How can an antibody grip a surface where greasy side chains lie among charged ones? The site on this PqqD family protein from Prevotellaceae spreads across strands and helices, mixing valines and leucines with glutamates, aspartates and arginines. Covering it means displacing water from both kinds of group.

Target sequence: MKFNPSFQLRTVCGEHVLLATGAELVDFNRLVTLNDTAFDIYQEFANKDFQIADVESFLLQHYDGATTTLVAADVARLIQEMKQEGVVIS

Starting antibody Fv: VH: EVQLVQSGAEVKKPGSSVKVSCKASGGSFRESPFSWVRQAPGQGLEWMGVIVLIFDTTNYAQKFQGRVTITADESTSTAYMELSSLRSEDTAVYYCARGVKSLSRFDSWGQGTLVTVSS VL: NFMLTQPHSVSESPGKTVTISCTRSSSNSAGLNIQWYQQRPGSAPTTVIYENNKRASGVPDRFSGSIDSSSNSASLTISGLKTEDEADYYCQSAGDLKLIFVFGGGTKLTVL

This is the structural model for those sequences.
Amino acid sequence: MKFNPSFQLRTVCGEHVLLATGAELVDFNRLVTLNDTAFDIYQEFANKDFQIADVESFLLQHYDGATTTLVAADVARLIQEMKQEGVVIS
Amino acid sequence: EVQLVQSGAEVKKPGSSVKVSCKASGGSFRESPFSWVRQAPGQGLEWMGVIVLIFDTTNYAQKFQGRVTITADESTSTAYMELSSLRSEDTAVYYCARGVKSLSRFDSWGQGTLVTVSS
Amino acid sequence: NFMLTQPHSVSESPGKTVTISCTRSSSNSAGLNIQWYQQRPGSAPTTVIYENNKRASGVPDRFSGSIDSSSNSASLTISGLKTEDEADYYCQSAGDLKLIFVFGGGTKLTVL
Repeated sequence: MKFNPSFQLRTVCGEHVLLATGAELVDFNRLVTLNDTAFDIYQEFANKDFQIADVESFLLQHYDGATTTLVAADVARLIQEMKQEGVVIS
Repeated sequence: EVQLVQSGAEVKKPGSSVKVSCKASGGSFRESPFSWVRQAPGQGLEWMGVIVLIFDTTNYAQKFQGRVTITADESTSTAYMELSSLRSEDTAVYYCARGVKSLSRFDSWGQGTLVTVSS
Repeated sequence: NFMLTQPHSVSESPGKTVTISCTRSSSNSAGLNIQWYQQRPGSAPTTVIYENNKRASGVPDRFSGSIDSSSNSASLTISGLKTEDEADYYCQSAGDLKLIFVFGGGTKLTVL
């Protein structure tokens, strides 16, 4: 899977968003908000093909107190939501 | 100092529309999310929708989709909420609320606008 | 996409401590980001706590916020209760990825 290149990162008030850009968007912008964890994932994987396991490994390495059980549930939910919003494809 | 000043109370008939204004001062109007939140008599706060001009983005709560339109006029620093096909259940105080340092919360609130829908 | 559940009412005596809970109906990938608003009768809401535990400007330090990730809940704690604290209190969170906002049902605090 990969991040949809039609979404571009923007920052306002120190918060991160993905804003859909593209010729297919007639009079409509899509905005997705990123918390700190989602932003760190985006920065690591924005230009890569990846799998859920890659995201799980990244979080286990980069967050104190992360456990395999918590990370697995959180990543599965986050990736499903990102696919539903069109932010993650294929 | 961030302030939000809303238009005055209105009395409406069922089936009509209402448009409430919210004039903002202070902060960046374009970068601030402006939400509308209503409160029926004796009830809790209910989020209706948001506009963020810098992203040209609006989003509405599912309950109000198709009846609410939120707009903004940057030249007057004024946000608007229009609710159509009014029913008696729409009798409420309507608040505008603004995030100044966040997209995830409300830092400032207008004084509220009472809209009464009666036959 | 989720609900925030609060007790309908709580009461406690002046000088004592009260805790108001806010439970999210589903876990979220991001953890909790809970705001608390105070609304006195006839007035607009005002921010008390933001980002789980940060006090808004001018809010006394007897107001505090906390979260419990294991129970998917947040708490507003008010120590040294004063009669002026009698109000309705709402928790709020934004959506995980969508720009949406959810309020709890509100809690009426009575100071007896």

Every structure and binding outcome here is predicted by computer, and none is measured. Binder residues are labelled heavy or light, and numbering runs sequentially along each chain. Each trial is compared with the parent sequence, the best design up to that point.

Trial 1. Light L97, in CDR-L3, nestles among target V32, L78, E81, M82 and E85, while its backbone hydrogen-bonds to target T33. Can light L97Y be regarded as beneficial for engaging the target?

Result: No, it is predicted to be detrimental, and leucine stays. The variant cannot be placed reliably, but a tyrosine ring may be too bulky for this recess.

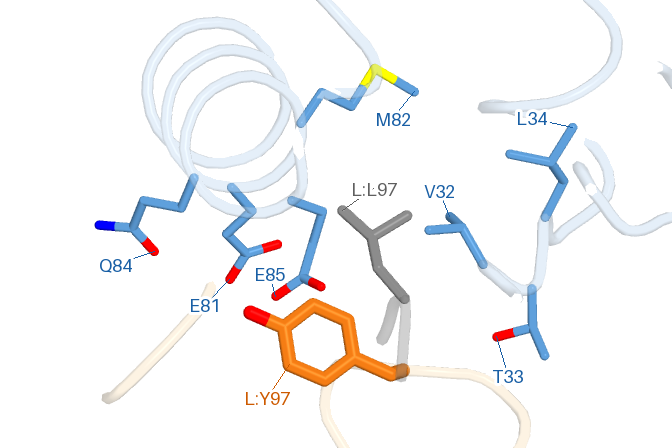
Light L97Y laid onto the parent's pose near target V32, E81 and M82, with the old side chain gray, the new one orange and target residues blue. In every panel, a dashed line is a polar contact in that particular model; the text goes by what most predictions agree on, which may be fewer bonds.

Trial 2. Heavy T57, in CDR-H2, rests against target L31. What is the expected binding outcome of heavy T57Q?

Result: Probably unchanged binding, so threonine stays. Glutamine also reaches target L31, which may be all this position needs, although heavy F55 loses its backbone hydrogen bond to target N29.

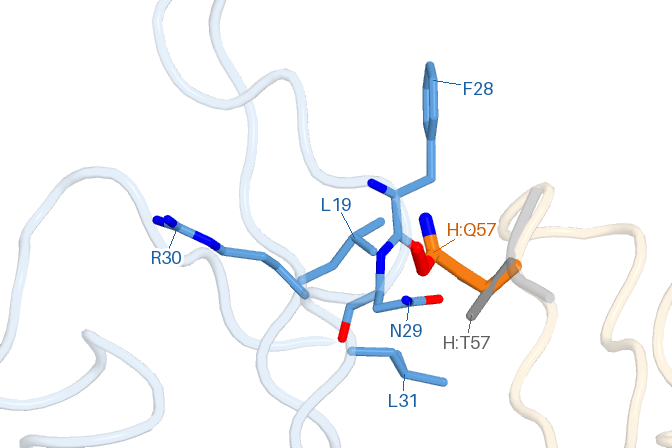
Heavy T57Q beside target L19, N29 and L31.

Trial 3. Light K98, in CDR-L3, forms a salt bridge with target E85. How does light K98R compare with the parent sequence?

Result: It probably matches the parent and is not kept. Arginine lies against target E85 without the bridge, suggesting that this ion pair contributes little.

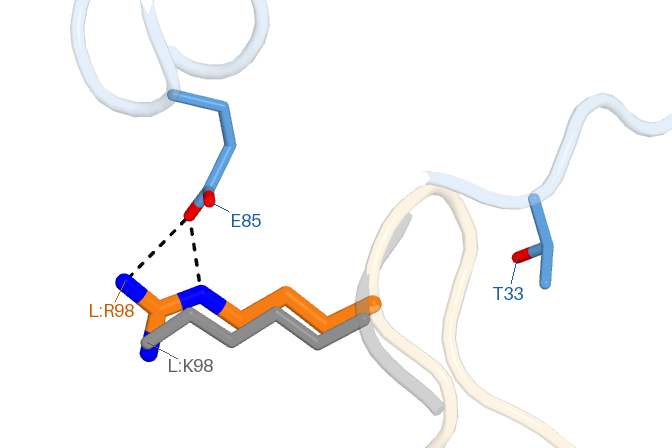
Light K98R with target T33 and E85.

Trial 4. Light A30, in CDR-L1, touches target N35. Is light A30L beneficial for engagement?

Result: Yes, it is predicted to be beneficial and enters the parent sequence. Leucine lies against target D74, which now hydrogen-bonds with light S27 and the backbones of light S29 and L30. Light S27 gives up a hydrogen bond to target R77. The larger side chain may seat the loop better against the helix.

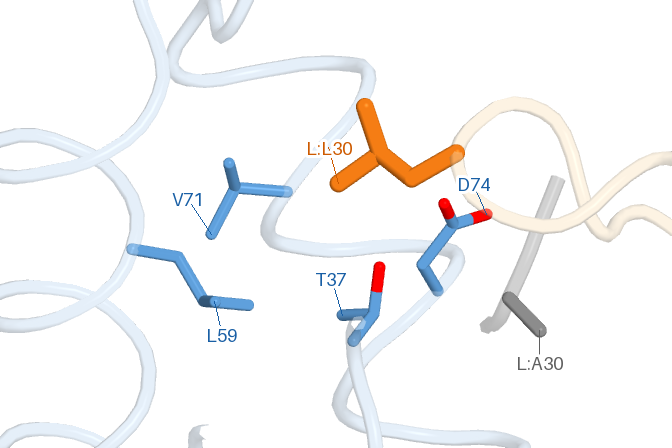
Light A30L near target T37, L59, V71 and D74, with the old binder laid onto the new pose.

Trial 5. Heavy F55, in CDR-H2, covers target R10, V12, V17, L19 and L31, and its backbone bonds to target N29. What binding outcome is expected of heavy F55L?

Result: Probably unchanged binding, and phenylalanine stays. Leucine reaches only target V12 and L31, while heavy L103 gains contact with target C13 and heavy S104 bonds to target E15. Partial hydrophobic cover appears sufficient, perhaps helped by those adjustments.

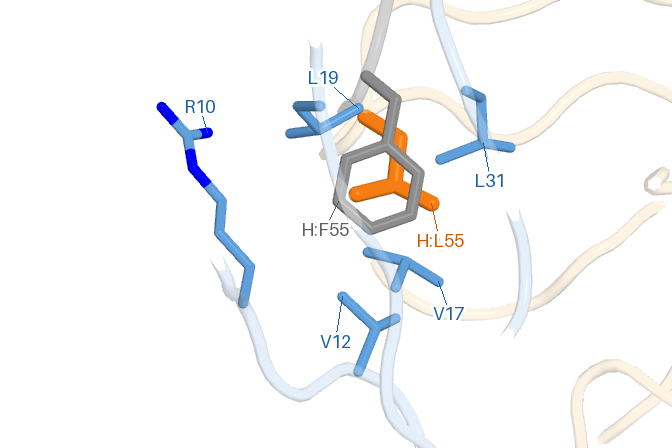
Heavy F55L with target R10, V12, V17, L19 and L31.

Trial 6. Heavy L103, in CDR-H3, leans on target V12 and E15, with a backbone hydrogen bond to the latter. How does heavy L103H fare against the parent sequence?

Result: It probably underperforms the parent and is dropped. Histidine turns toward target T33 and N35, hydrogen-bonding to the threonine, and heavy F55 loses target R10 and L19. The new polar bonds seem not to repay the lost packing on the strands.

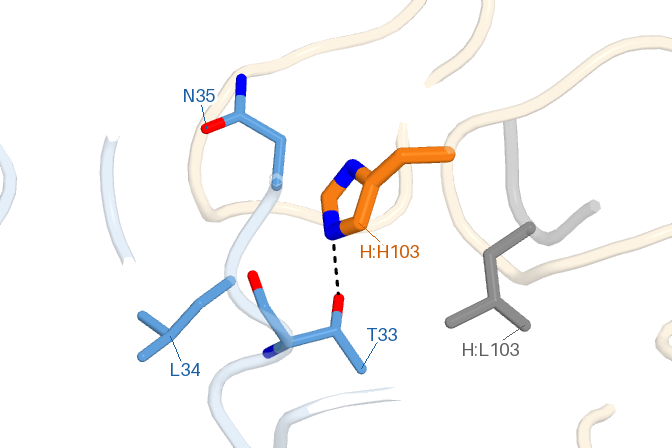
Heavy L103H near target T33, L34 and N35, with the old binder laid onto the new pose.

Trial 7. Heavy E31, in CDR-H1, contacts target V12, and heavy D56, in CDR-H2, grazes target N29. Can heavy E31I with heavy D56Q be regarded as beneficial?

Result: No, the pair is predicted to be strongly detrimental and is discarded. No dependable pose emerges, so contacts cannot explain the loss. Both replacements remove a negative charge, but neither can be blamed alone.

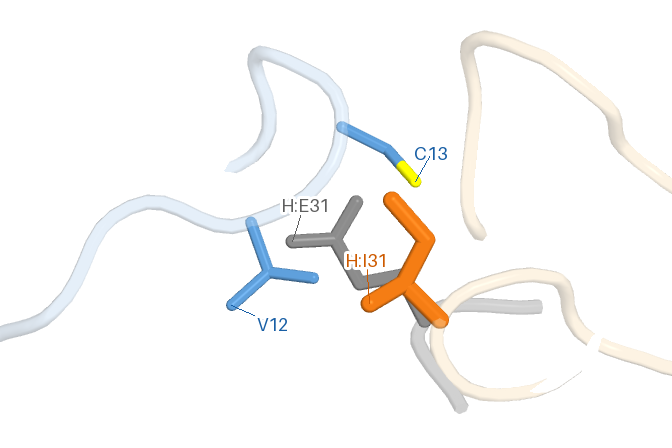
Heavy E31I beside target V12 and C13.

Trial 8. Heavy F55 still spans the nonpolar strand residues next to target R10. What is the expected outcome of heavy F55R?

Result: Greatly diminished binding is predicted, and phenylalanine stays. The variant's placement is uncertain. A likely reason for the loss is the cost of burying a positive charge among valines and leucines, close to another arginine.

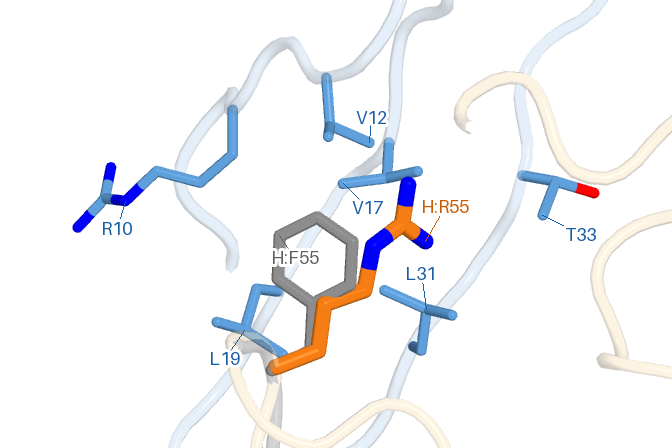
Heavy F55R laid onto the parent's pose near target R10, V12, L19 and L31.

Trial 9. Heavy K101, in CDR-H3, skims target C13 and E15, and light N28, in CDR-L1, skims target N35, D74 and R77. How does heavy K101R with light N28D compare with the parent sequence?

Result: It probably underperforms, and neither is kept. Both new residues remain peripheral. Light L30 gains target T37, but heavy T57 leaves target L31, light L99 leaves target T33, and light S27 loses its bond to target D74. A new carboxylate near that aspartate may unsettle the loop, though the replacements are not tested separately.

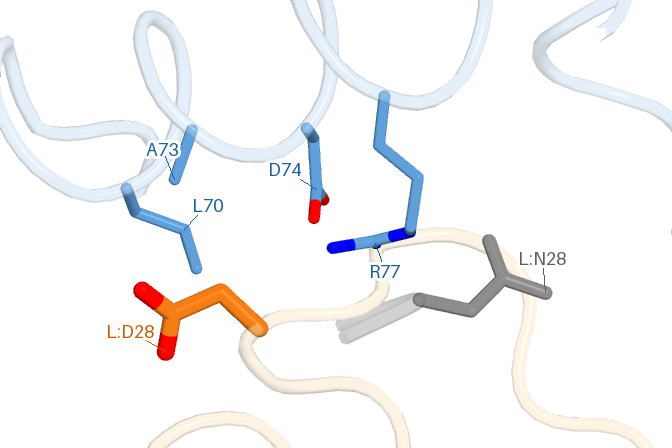
Light N28D near target L70, D74 and R77, with the old binder laid onto the new pose.

Trial 10. Heavy F55 lies across the strand patch, while light S26, in CDR-L1, only brushes target R77. Is heavy F55Y with light S26D beneficial for engagement?

Result: No, the pair is predicted to be inconsequential and is set aside. Tyrosine keeps most of the ring's contacts but misses target V17. Aspartate forms a salt bridge with target R77 yet sits near target E81, so attraction and repulsion may cancel.

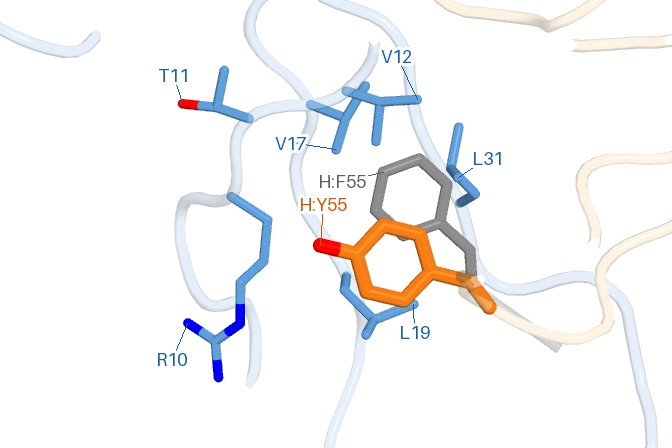
Heavy F55Y with target R10, V12, L19 and L31.

Trial 11. Heavy S104, in CDR-H3, scarcely reaches target E15, and light L97 fills the recess by target V32, L78 and M82. What is expected of heavy S104R with light L97I?

Result: Improved binding is predicted, and both are carried forward. Arginine forms a salt bridge with target E15, touches target N35 and hydrogen-bonds to the backbone of target L34. Isoleucine preserves the recess contacts and adds target E85. Heavy L103 loses its backbone bond to target E15. The arginine's new links are a plausible source of the gain, but the credit cannot be divided.

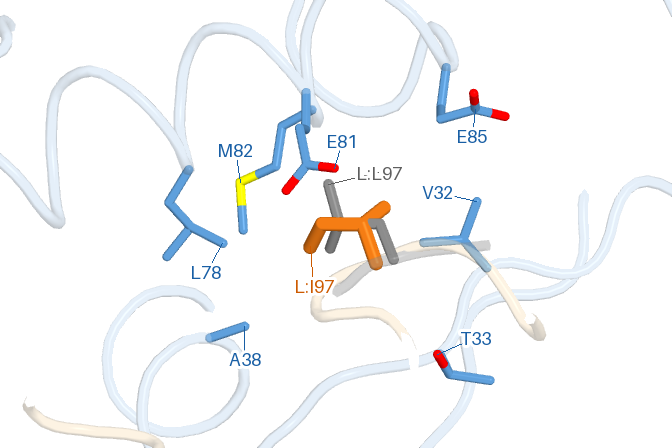
Light L97I among target V32, T33, L78 and M82.

Trial 12. Light S29, in CDR-L1, hydrogen-bonds to target D74 through side chain and backbone, and light K98 pairs with target E85. How does light S29F with light K98H fare against the parent sequence?

Result: It probably underperforms, so the parent stands. Phenylalanine reaches target G65, A66 and L70 but keeps only the backbone bond. Histidine trades the salt bridge for a hydrogen bond, and light I97 loses a bond to target T33. Together, these polar losses may outweigh the added packing.

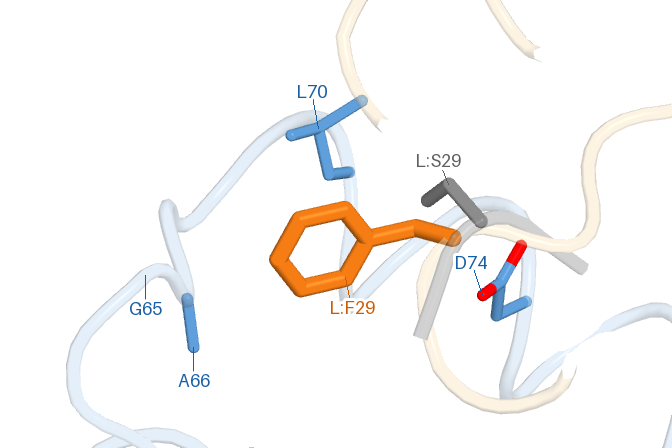
Light S29F near target G65, A66, L70 and D74.

Trial 13. Light I97 occupies the recess lined by target V32, L78 and M82, its backbone bonded to target T33. Can light I97T be regarded as beneficial?

Result: No, it is predicted to be inconsequential, and isoleucine stays. Threonine retains target V32 and the backbone bonds, and it hydrogen-bonds to target E81, which may offset its reduced packing.

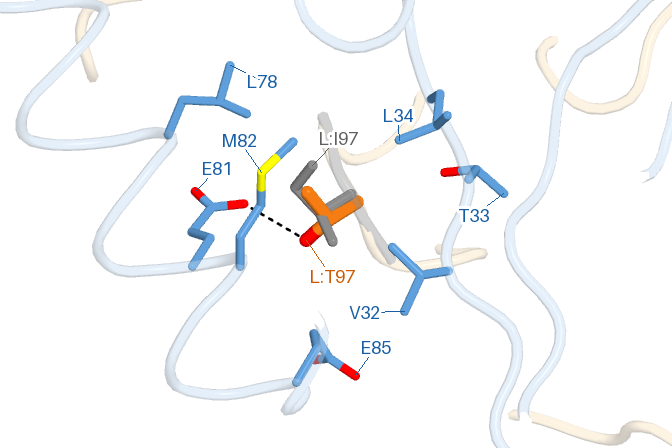
Light I97T with target V32, T33, L78 and E81.

Trial 14. Light G31, in CDR-L1, makes only glancing contact with target N35 and T37. What is the expected outcome of light G31S?

Result: Greatly improved binding is predicted, and serine joins the parent sequence. It hydrogen-bonds to both the backbone and side chain of target T37. Nearby, light S27 and N28 shift their bonds from target D74 to R77, and light N28 meets target L70. The hydroxyl probably anchors the loop, and replacing glycine may also stiffen it.

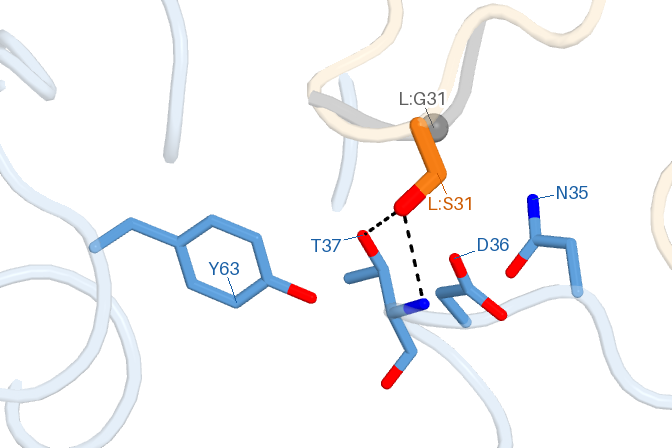
Light G31S beside target N35, D36, T37 and Y63.

Trial 15. Light S27, in CDR-L1, holds target R77 through backbone and side-chain hydrogen bonds. How does light S27Y compare with the parent sequence?

Result: It probably underperforms, and serine stays. Tyrosine lies against target R77 without either bond, and light I97 loses contact with target E85. Ring packing seems a poor substitute for the close polar fit.

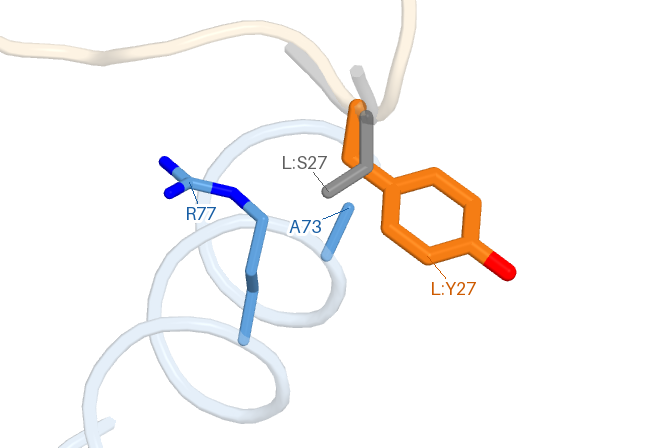
Light S27Y with target A73 and R77.

Trial 16. Heavy S32, in CDR-H1, has no consistent contact with the target. Is heavy S32T beneficial for engagement?

Result: No, it is predicted to be inconsequential and is not kept. Threonine just grazes target C13, probably too lightly to matter.

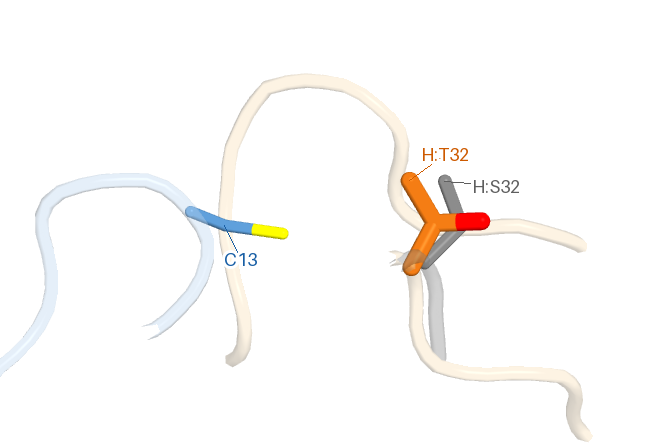
Heavy S32T near target C13.

The best design overall carries heavy S104R with light A30L, G31S and L97I. It is predicted to bind far better than the starting antibody, and its interface is modelled with confidence.

Final sequence: VH: EVQLVQSGAEVKKPGSSVKVSCKASGGSFRESPFSWVRQAPGQGLEWMGVIVLIFDTTNYAQKFQGRVTITADESTSTAYMELSSLRSEDTAVYYCARGVKSLRRFDSWGQGTLVTVSS VL: NFMLTQPHSVSESPGKTVTISCTRSSSNSLSLNIQWYQQRPGSAPTTVIYENNKRASGVPDRFSGSIDSSSNSASLTISGLKTEDEADYYCQSAGDIKLIFVFGGGTKLTVL

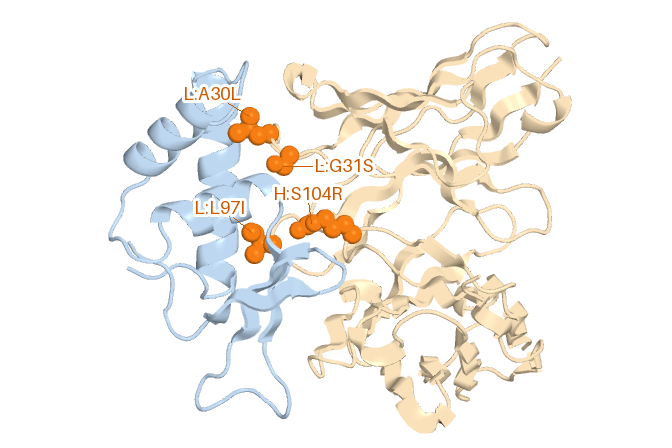
The final complex, with the target pale blue, the binder pale orange and side chains that differ from the start as orange spheres.

On the target's strands, the predictions favor uncharged, largely hydrophobic cover. Heavy 55 accepts phenylalanine, leucine or, in a paired trial, tyrosine, while arginine is strongly disfavored. Heavy 103 does better with leucine against target V12 than with histidine. Beside this patch, arginine at heavy 104 complements target E15, although its benefit is seen only together with light L97I.

Along the helices, the predictions favor leucine at light 30, which finishes against target Y63, L70 and D74, and small hydrogen-bonding side chains nearby: serine at light 31 for target T37 and at light 27 for target R77. Light 97 needs a modestly sized side chain that lets its backbone pair with target T33, and leucine, isoleucine and threonine all serve.

The predictions argue against tyrosine at light 27 or 97. They also disfavor heavy K101R with light N28D, light S29F with K98H, and especially heavy E31I with D56Q. A salt bridge gained or lost does not by itself forecast the outcome. The favored binder keeps the nonpolar patch covered and places its hydrogen-bonding groups without crowding the site.